The site on this DUF2087 domain-containing protein is mostly helical and mixes small and medium nonpolar side chains with charged, polar and aromatic ones. The chemical problem for a binder is to cover the nonpolar surface closely without burying a polar group that has no partner. The binder here was a 117-residue nanobody (VHH).

Target sequence: MTEKPLTHKQALAAVIQALGGSWDTERAMLALRVAGYWPPDDEAAGKEARRNLRELADDGLIVRPESDQAVYRLA

Starting nanobody: QWQLVESGGGLVQAGGSLRLSCTASGFTFSILVMGWYRQTAGNEREWVAFISSRGIAMYADSVKGRFTISRDNAKNTVYLQMNSLKPEDTAVYYCAALRITRRTLSWGQGTPVTVSS

Computed backbone of the complex, before any changes:
């Protein structure tokens, strides 16, 4: 089997859709690692996770039900 | 195309332990994200744990510290070690394979676990 890897955004979307629930930066960092993406340190991992969560929210896949919290759920 | 076969379920007293196994066939196991879900009657399946192809684990909050997921790629097998079991862990447990590139989750027929007090 030789399927091409997804982007970080696509991989995070797949995990969020499979699991549901609430998603903070830390959970998203772990999901990217589970999907096989290995950033060099925790700062890089956090930046990538926050970037991808924001982009998925901009796309409409997830929302922030509490505007003062960096926690997302499926729309 | 996929075959996922769970085993190891049964009846156990609260506080006890069980080890579930799941053997996969039909694809390249070493690139899959493997995991476990569980389901009680009348409810949706609840995610329990995933393990990446490189062995990085992720757990639901309700099982952290009590359950450990592991994999043996040579045997195409994923395991769930369940310790400190509680009656609320009673469910049918399903082995799952997440195919990230296809955005699909596949699972087997399940193995029932009953935890009695």
């Amino acid at each position: 089997m030789t399927e091409k890897p997804l982007t970080h955004k696509q991989a995070l979307a797949a995990v969020i859709q499979a699991l549901g629930g609430s998603w903070d930066t830390e959970r998203a960092m772990l999901a990217l690692r589970v999907a096989g993406y290995w950033p060099p340190d925790d700062e890089a991992a956090g930046k990538e996770a926050r970037r991808n969560l924001r982009e998925l929210a901009d796309d409409g896949l997830i929302v922030r039900p509490e505007s003062d919290q960096a926690v997302y759920r499926l729309a | 195309q996929w075959q996922l076969v769970e085993s190891g379920g049964g009846l156990v007293q609260a506080g006890g332990s069980l080890r579930l196994s799941c053997t996969a066939s039909g694809f390249t196991f070493s690139i899959l994200v493997m995991g476990w879900y569980r389901q009680t009657a009348g409810n949706e399946r609840e995610w329990v744990a995933f393990i990446s192809s490189r062995g990085i684990a992720m757990y639901a909050d309700s099982v952290k510290g009590r359950f450990t997921i592991s994999r043996d790629n040579a045997k195409n097998t994923v395991y769930l070690q369940m310790n400190s079991l509680k009656p609320e862990d009673t469910a049918v447990y399903y082995c799952a394979a997440l195919r990230i590139t296809r955005r699909t989750l596949s699972w087997g027929q399940g193995t029932p676990v009953t935890v009695s007090s």

All structures and outcomes below were computed by a predictive model rather than measured, and real binding may differ. Residues are numbered sequentially along each chain, not by an antibody scheme. Each mutant was made from the current lead, meaning the best design up to that point, and was compared with it.

## Mutant 1: I56→F

I56→F, in the binder's CDR2, probably impaired binding. The change replaced a branched aliphatic side chain with a larger, flat aromatic ring. The model could not place either the starting design or this mutant reliably on the target, so there were no contacts to explain the result. The starting design remained the current lead.

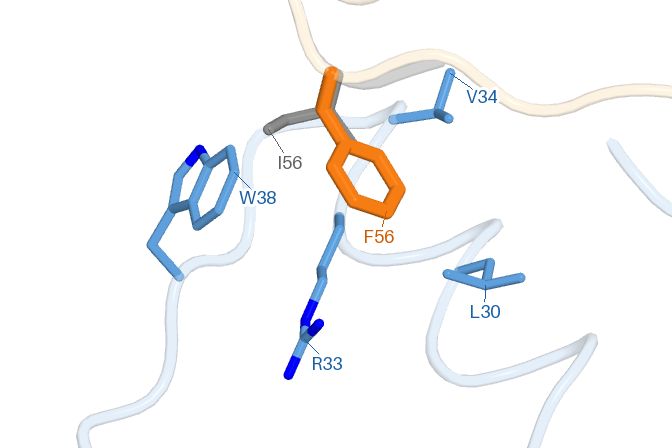
I56→F near target L30, R33, V34 and W38, with the old side chain in gray, the new one in orange and target residues in blue, as in all the close-ups. These views use one predicted model apiece and draw its polar contacts as dashes; the discussion ignores those that don't recur across predictions.

## Mutant 2: M58→I

Next came M58→I, also in CDR2, which was predicted to hurt binding. Isoleucine is about as large and as nonpolar as methionine, but it branches next to the backbone and has less reach and flexibility. Shape may therefore have mattered, although neither design had a dependable binding mode against which to check this. The change was dropped.

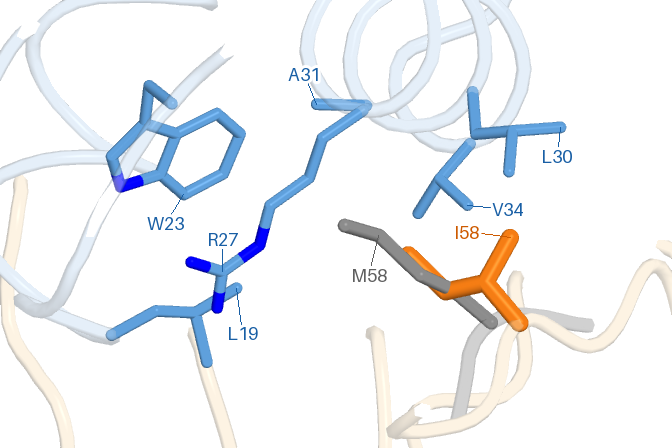
M58→I with target L19, W23, R27, L30, A31 and V34.

## Mutant 3: F50→E, R54→Y, M58→D, R103→M

With F50→E, R54→Y and M58→D in CDR2 and R103→M in CDR3, the nanobody's modelled grip on the target was looser than before. Two nonpolar side chains became acids and two arginines became neutral, shifting the net charge sharply toward negative. Carboxylates are costly to bury, which may have contributed, but the placement was still uncertain and no single change could be blamed. None was kept.

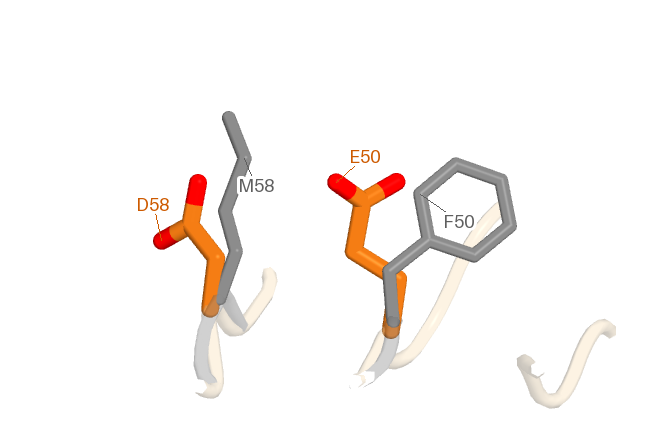
M58→D and F50→E, with the old binder laid onto the new pose and no target residue near enough to draw.

## Mutant 4: S52→G

When S52→G was tried in CDR2, binding rose, according to the model. The nanobody now took up a defined position, with its G52 just grazing target V34. In this arrangement, binder F50 rested on target A18 and L19, and binder M58 lay against target L19, L30, A31 and V34.

Glycine has no side chain to offer, so the benefit was probably indirect. Removing the serine may have let the loop approach the helix more closely, or allowed a backbone shape that suited its neighbours. This mutant became the current lead.

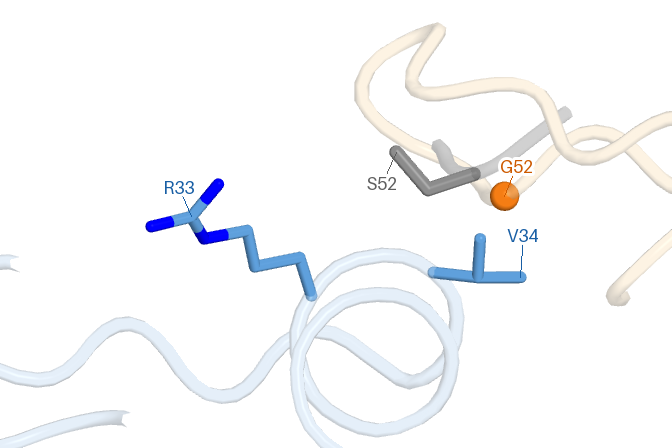
S52→G beside target R33 and V34.

## Mutant 5: M58→T

Predicted binding after M58→T in CDR2 was far worse than that of the current lead. The methionine had covered the nonpolar patch formed by target L19, L30, A31 and V34, and with threonine the model no longer found a convincing complex. Threonine is shorter, carries a hydroxyl and, like the isoleucine tried earlier, branches next to the backbone. Together the two single changes suggested that this patch needed a long, flexible, nonpolar side chain. Binder M58 stayed.

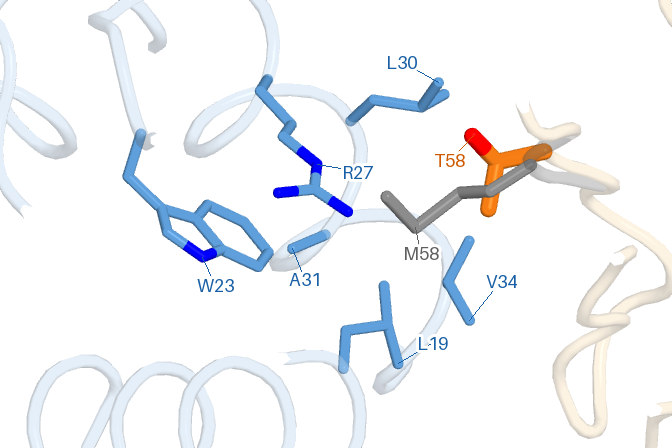
M58→T laid onto the earlier design's pose, with target L19, W23, R27, L30, A31 and V34.

## Mutant 6: F50→M, I51→W, S53→L, R54→L

For the CDR2 changes F50→M, I51→W, S53→L and R54→L, the model returned greatly impaired binding. In the current lead, binder F50 had covered target A18 and L19, binder I51 and S53 had brushed target V34, and binder R54 had leaned on target W38. The mutant had no settled position.

All four new side chains were nonpolar, so hydrophobicity alone was evidently not enough. Losing the phenyl ring or crowding the loop with tryptophan and leucine could each have been responsible. The set was discarded.

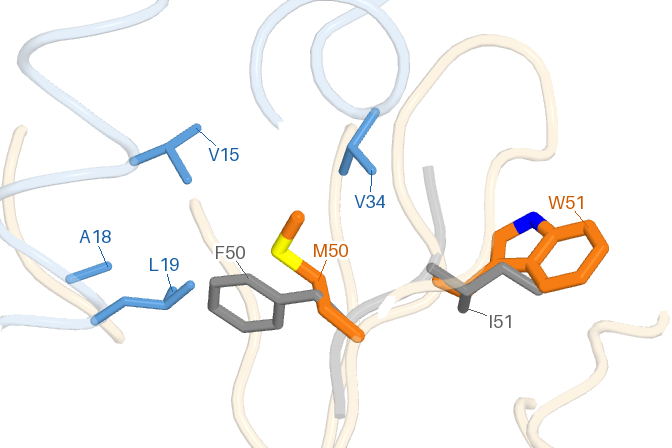
F50→M and I51→W laid onto the earlier design's pose, with target V15, A18, L19 and V34.

## Mutant 7: R103→L

R103→L, in CDR3, probably weakened binding. The arginine had made only glancing contact with target Q10 and A14, whereas the leucine settled against target L6 and Q10. The closer packing did not explain the poorer result. One possibility was that this partly polar stretch of the target preferred a side chain able to hydrogen-bond or stay solvated. The current lead kept its arginine.

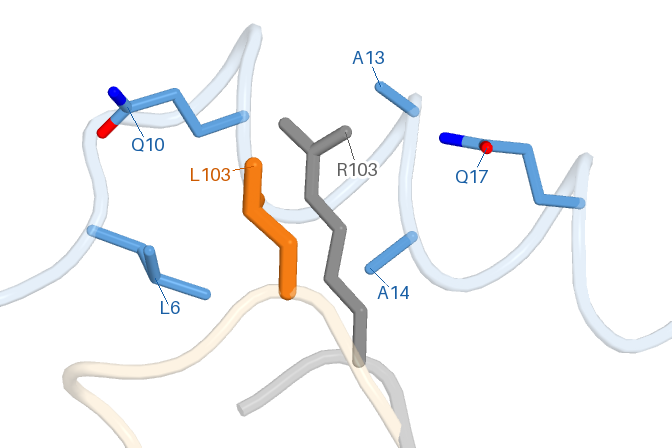
R103→L with target L6, Q10, A13, A14 and Q17.

## Mutant 8: I100→L, T101→R

The next mutant paired I100→L with T101→R in CDR3, and was predicted to help binding a great deal. Both old residues had only skimmed target L6. Binder L100 now nestled against target L6, A14 and A35. Binder R101 lay along target E3 and L6, forming a salt bridge with E3 and a hydrogen bond to the backbone of target K4. The unchanged binder R103 also gained a hydrogen bond to target Q17.

Leucine branches one carbon farther out than isoleucine, which may have fitted this nonpolar surface better. Arginine offered the length and positive charge to engage an acidic residue in the target's N-terminal loop. Neither change was tested alone, so the credit belonged to the pair, and both were carried forward.

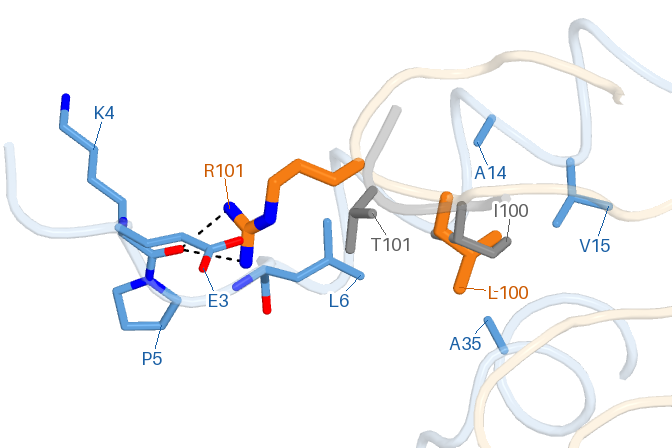
I100→L and T101→R with target E3, K4, P5, L6, A14, V15 and A35.

## Mutant 9: I31→K, S53→G, R54→G, R103→S

With I31→K in CDR1, S53→G and R54→G in CDR2, and R103→S in CDR3, the computed grip was tighter than before. Binder position 31 made no lasting contact in either form, and position 53 still grazed target V34. Binder S103 did what the arginine had done, sitting against target A14 and hydrogen-bonding to target Q17. Meanwhile, binder position 54 lost its contact with target W38, and binder L100 no longer packed against target A14.

The contacts therefore did not account for the gain. The glycines may have eased the shape of CDR2, or serine may have made the same hydrogen bond with less flexibility to give up. All four changes entered the current lead.

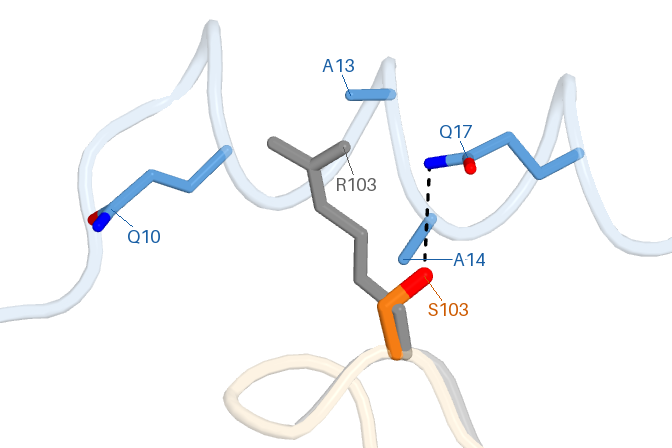
R103→S with target Q10, A13, A14 and Q17.

## Mutant 10: V33→T, L98→F

V33→T in CDR1 was tried with L98→F in CDR3, and binding dropped steeply in the model. Binder V33 had sat firmly against target V34, which the similarly shaped but polar threonine hardly reached. Binder F98 kept the leucine's contacts with target V15 and A18 and added target A14, while binder S103 lost both its packing against A14 and its hydrogen bond to target Q17.

The larger ring may have displaced the serine, and the hydroxyl may have spoiled a valine-to-valine contact, but the two effects could not be separated. Both changes were dropped.

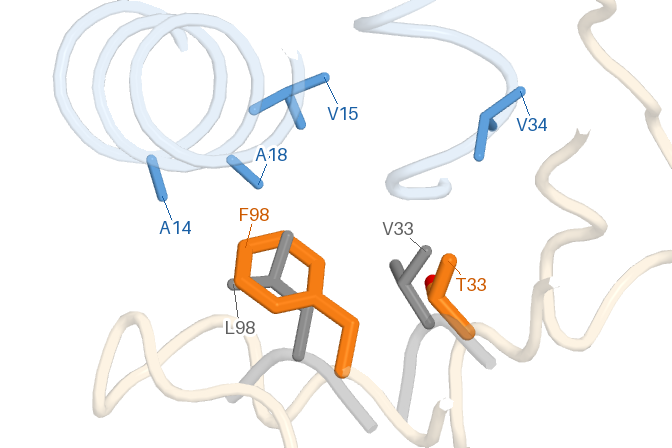
L98→F and V33→T with target A14, V15, A18 and V34.

## Mutant 11: F50→R, G52→A, R101→S, L105→V

After F50→R and G52→A in CDR2 and R101→S and L105→V in CDR3, expected binding was far worse than that of the current lead. No reliable complex emerged.

Several contacts had been altered at once. A charge replaced the ring that covered target A18 and L19, and a methyl group was added beside target V34. The arginine that bonded to target E3 and K4 was removed, and the leucine resting on target A18 was shortened. Any of these could have contributed, and none was kept.

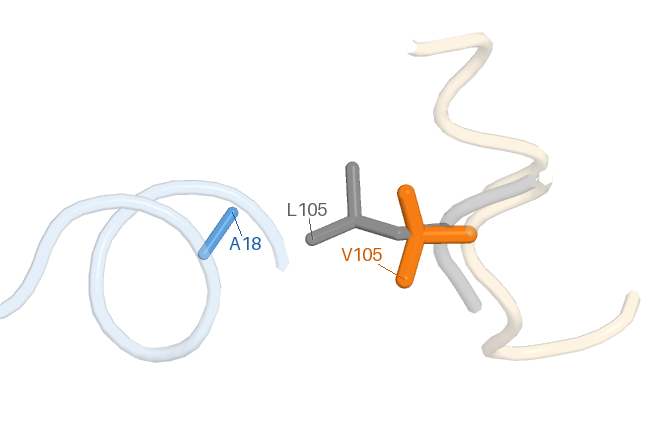
L105→V laid onto the earlier design's pose, beside target A18.

## Mutant 12: G52→M, A57→V

The model's result for G52→M with A57→V, both in CDR2, was severely impaired binding. Binder G52 had lightly touched target V34, and binder A57 had done the same with target L30 and V34. With both enlarged, the nanobody could no longer be placed with confidence. A light contact need not mean spare room, and these residues may have had to stay small for the loop to fit, though the pair did not show which mattered more. The current lead stood.

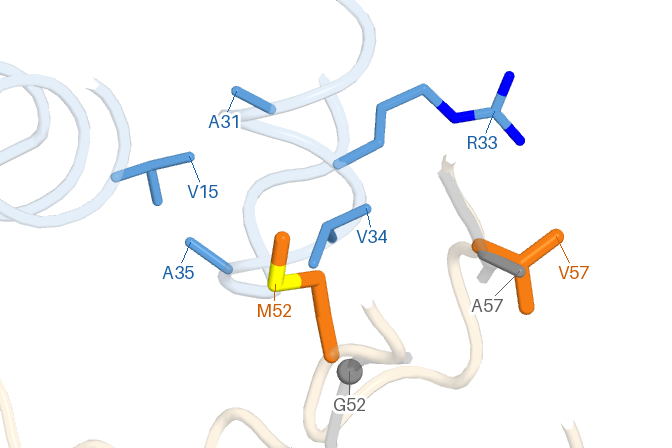
G52→M and A57→V laid onto the earlier design's pose, with target V15, A31, R33, V34 and A35.

## Mutant 13: T28→I

T28→I, in CDR1, probably made no real difference to binding. Neither threonine nor isoleucine stayed in contact with the target, so the added nonpolar surface apparently had nothing to cover. The change was not carried forward.

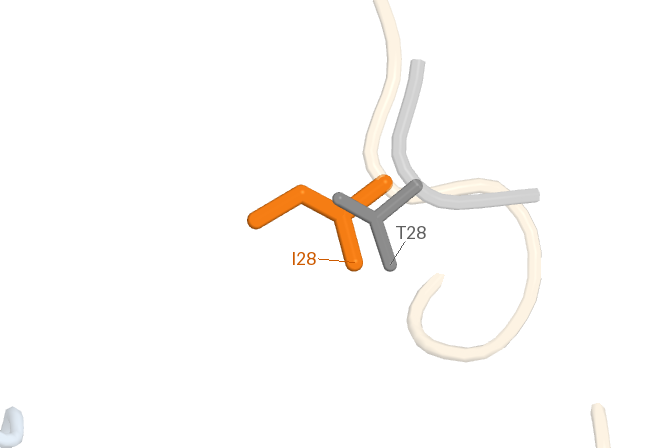
T28→I, with no target residue close enough to draw.

## Mutant 14: L32→V

Another CDR1 change, L32→V, left predicted binding about where it was. Although its neighbour in the binder, V33, belonged to the interface, position 32 made no consistent target contact with either side chain. Trimming one carbon seemed to be tolerated, and the current lead kept its leucine.

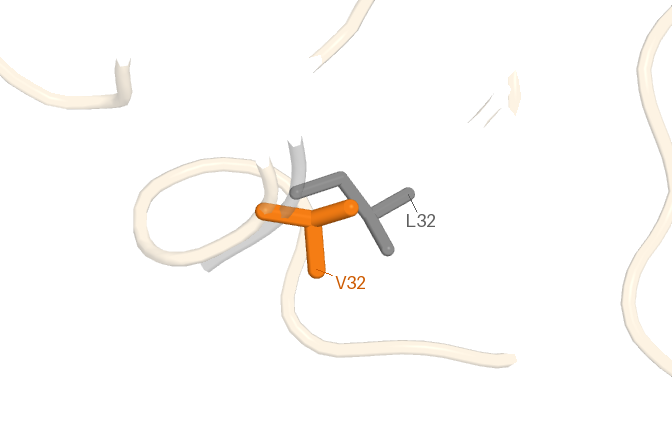
L32→V, with no target residue within drawing distance.

## Mutant 15: I56→Q, L105→F

With I56→Q in CDR2 and L105→F in CDR3, the predicted grip was much looser than before. Binder Q56 still lay against target R33, V34 and W38, and binder F105 still rested on target A18. Binder L100 even regained its contact with target A14.

The contacts offered no clear reason for the loss. A polar amide may have been costly to bury against valine and tryptophan, or the rigid ring may have fitted less well than leucine. Neither change was kept.

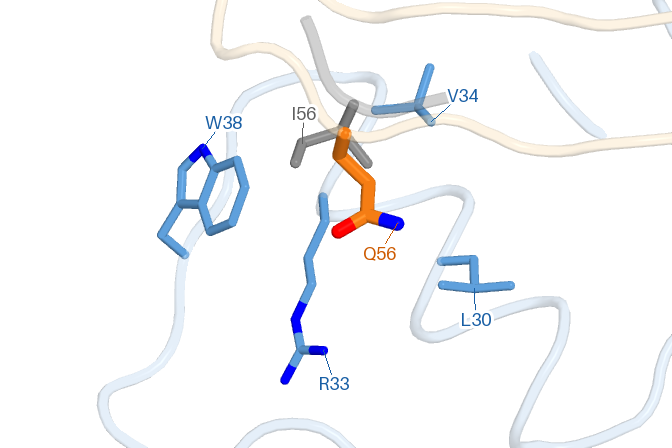
I56→Q with target L30, R33, V34 and W38.

## Mutant 16: R99→S

When R99→S was tried in CDR3, binding held roughly steady, according to the model. Binder position 99 lay between two interface leucines, but neither arginine nor serine there engaged the target steadily. Its charge and length appeared to matter little, and the current lead was unchanged.

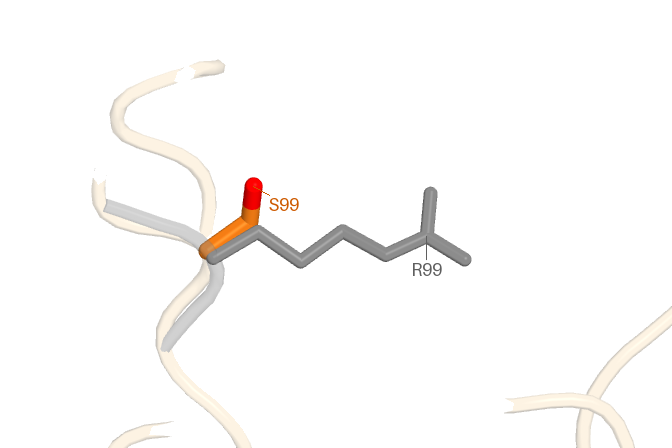
R99→S, with no target residue near enough to show.

## The resulting design

The best design overall was mutant 9: QWQLVESGGGLVQAGGSLRLSCTASGFTFSKLVMGWYRQTAGNEREWVAFIGGGGIAMYADSVKGRFTISRDNAKNTVYLQMNSLKPEDTAVYYCAALRLRRSTLSWGQGTPVTVSS

It carried I31→K, S52→G, S53→G, R54→G, I100→L, T101→R and R103→S. Its predicted binding was far better than that of the starting nanobody, and its interface was modelled with confidence.

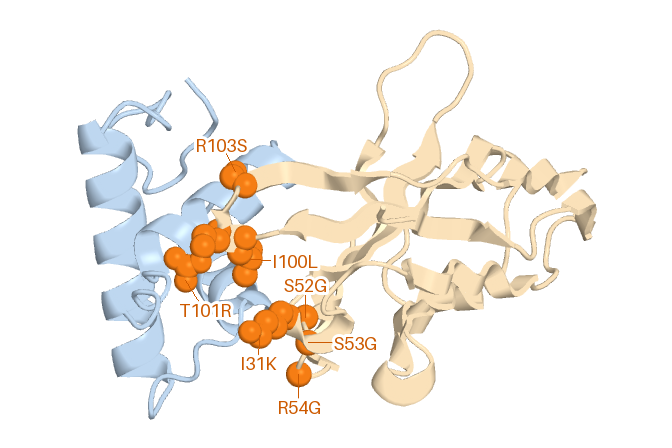
The whole final complex, with the target in pale blue, the binder in pale orange and side chains that differ from the start as orange spheres.

## What this target wants from a binder

The predictions favored well-fitted nonpolar side chains over the target's helices. Binder M58 covered target L19, L30, A31 and V34, and did better than either isoleucine or threonine. Around it, binder F50 met target A18 and L19, binder V33 met target V34, and binder I56 met target R33, V34 and W38. The CDR3 leucines at 98, 100 and 105 between them covered target L6, V15, A18 and A35. The framework added W47 against target L19 and a hydrogen bond from Y37 to the backbone of target A18, though neither position was varied.

For polar contacts, the favored design had a long, positive side chain at binder 101, reaching target E3 and the K4 backbone, and a hydrogen-bonding residue at binder 103, facing target Q17. Glycine at binder 52 was the only change predicted to help when tested alone. Single changes at binder 28, 32 and 99 had little effect.

The predictions argued against shortening binder M58, placing phenylalanine at 56 or placing leucine at 103. Less certainly, because the changes came in groups, they also disfavored extra bulk at binder 52 and 57, aromatic rings at 98 and 105, and polar or charged replacements at 33, 50 and 56.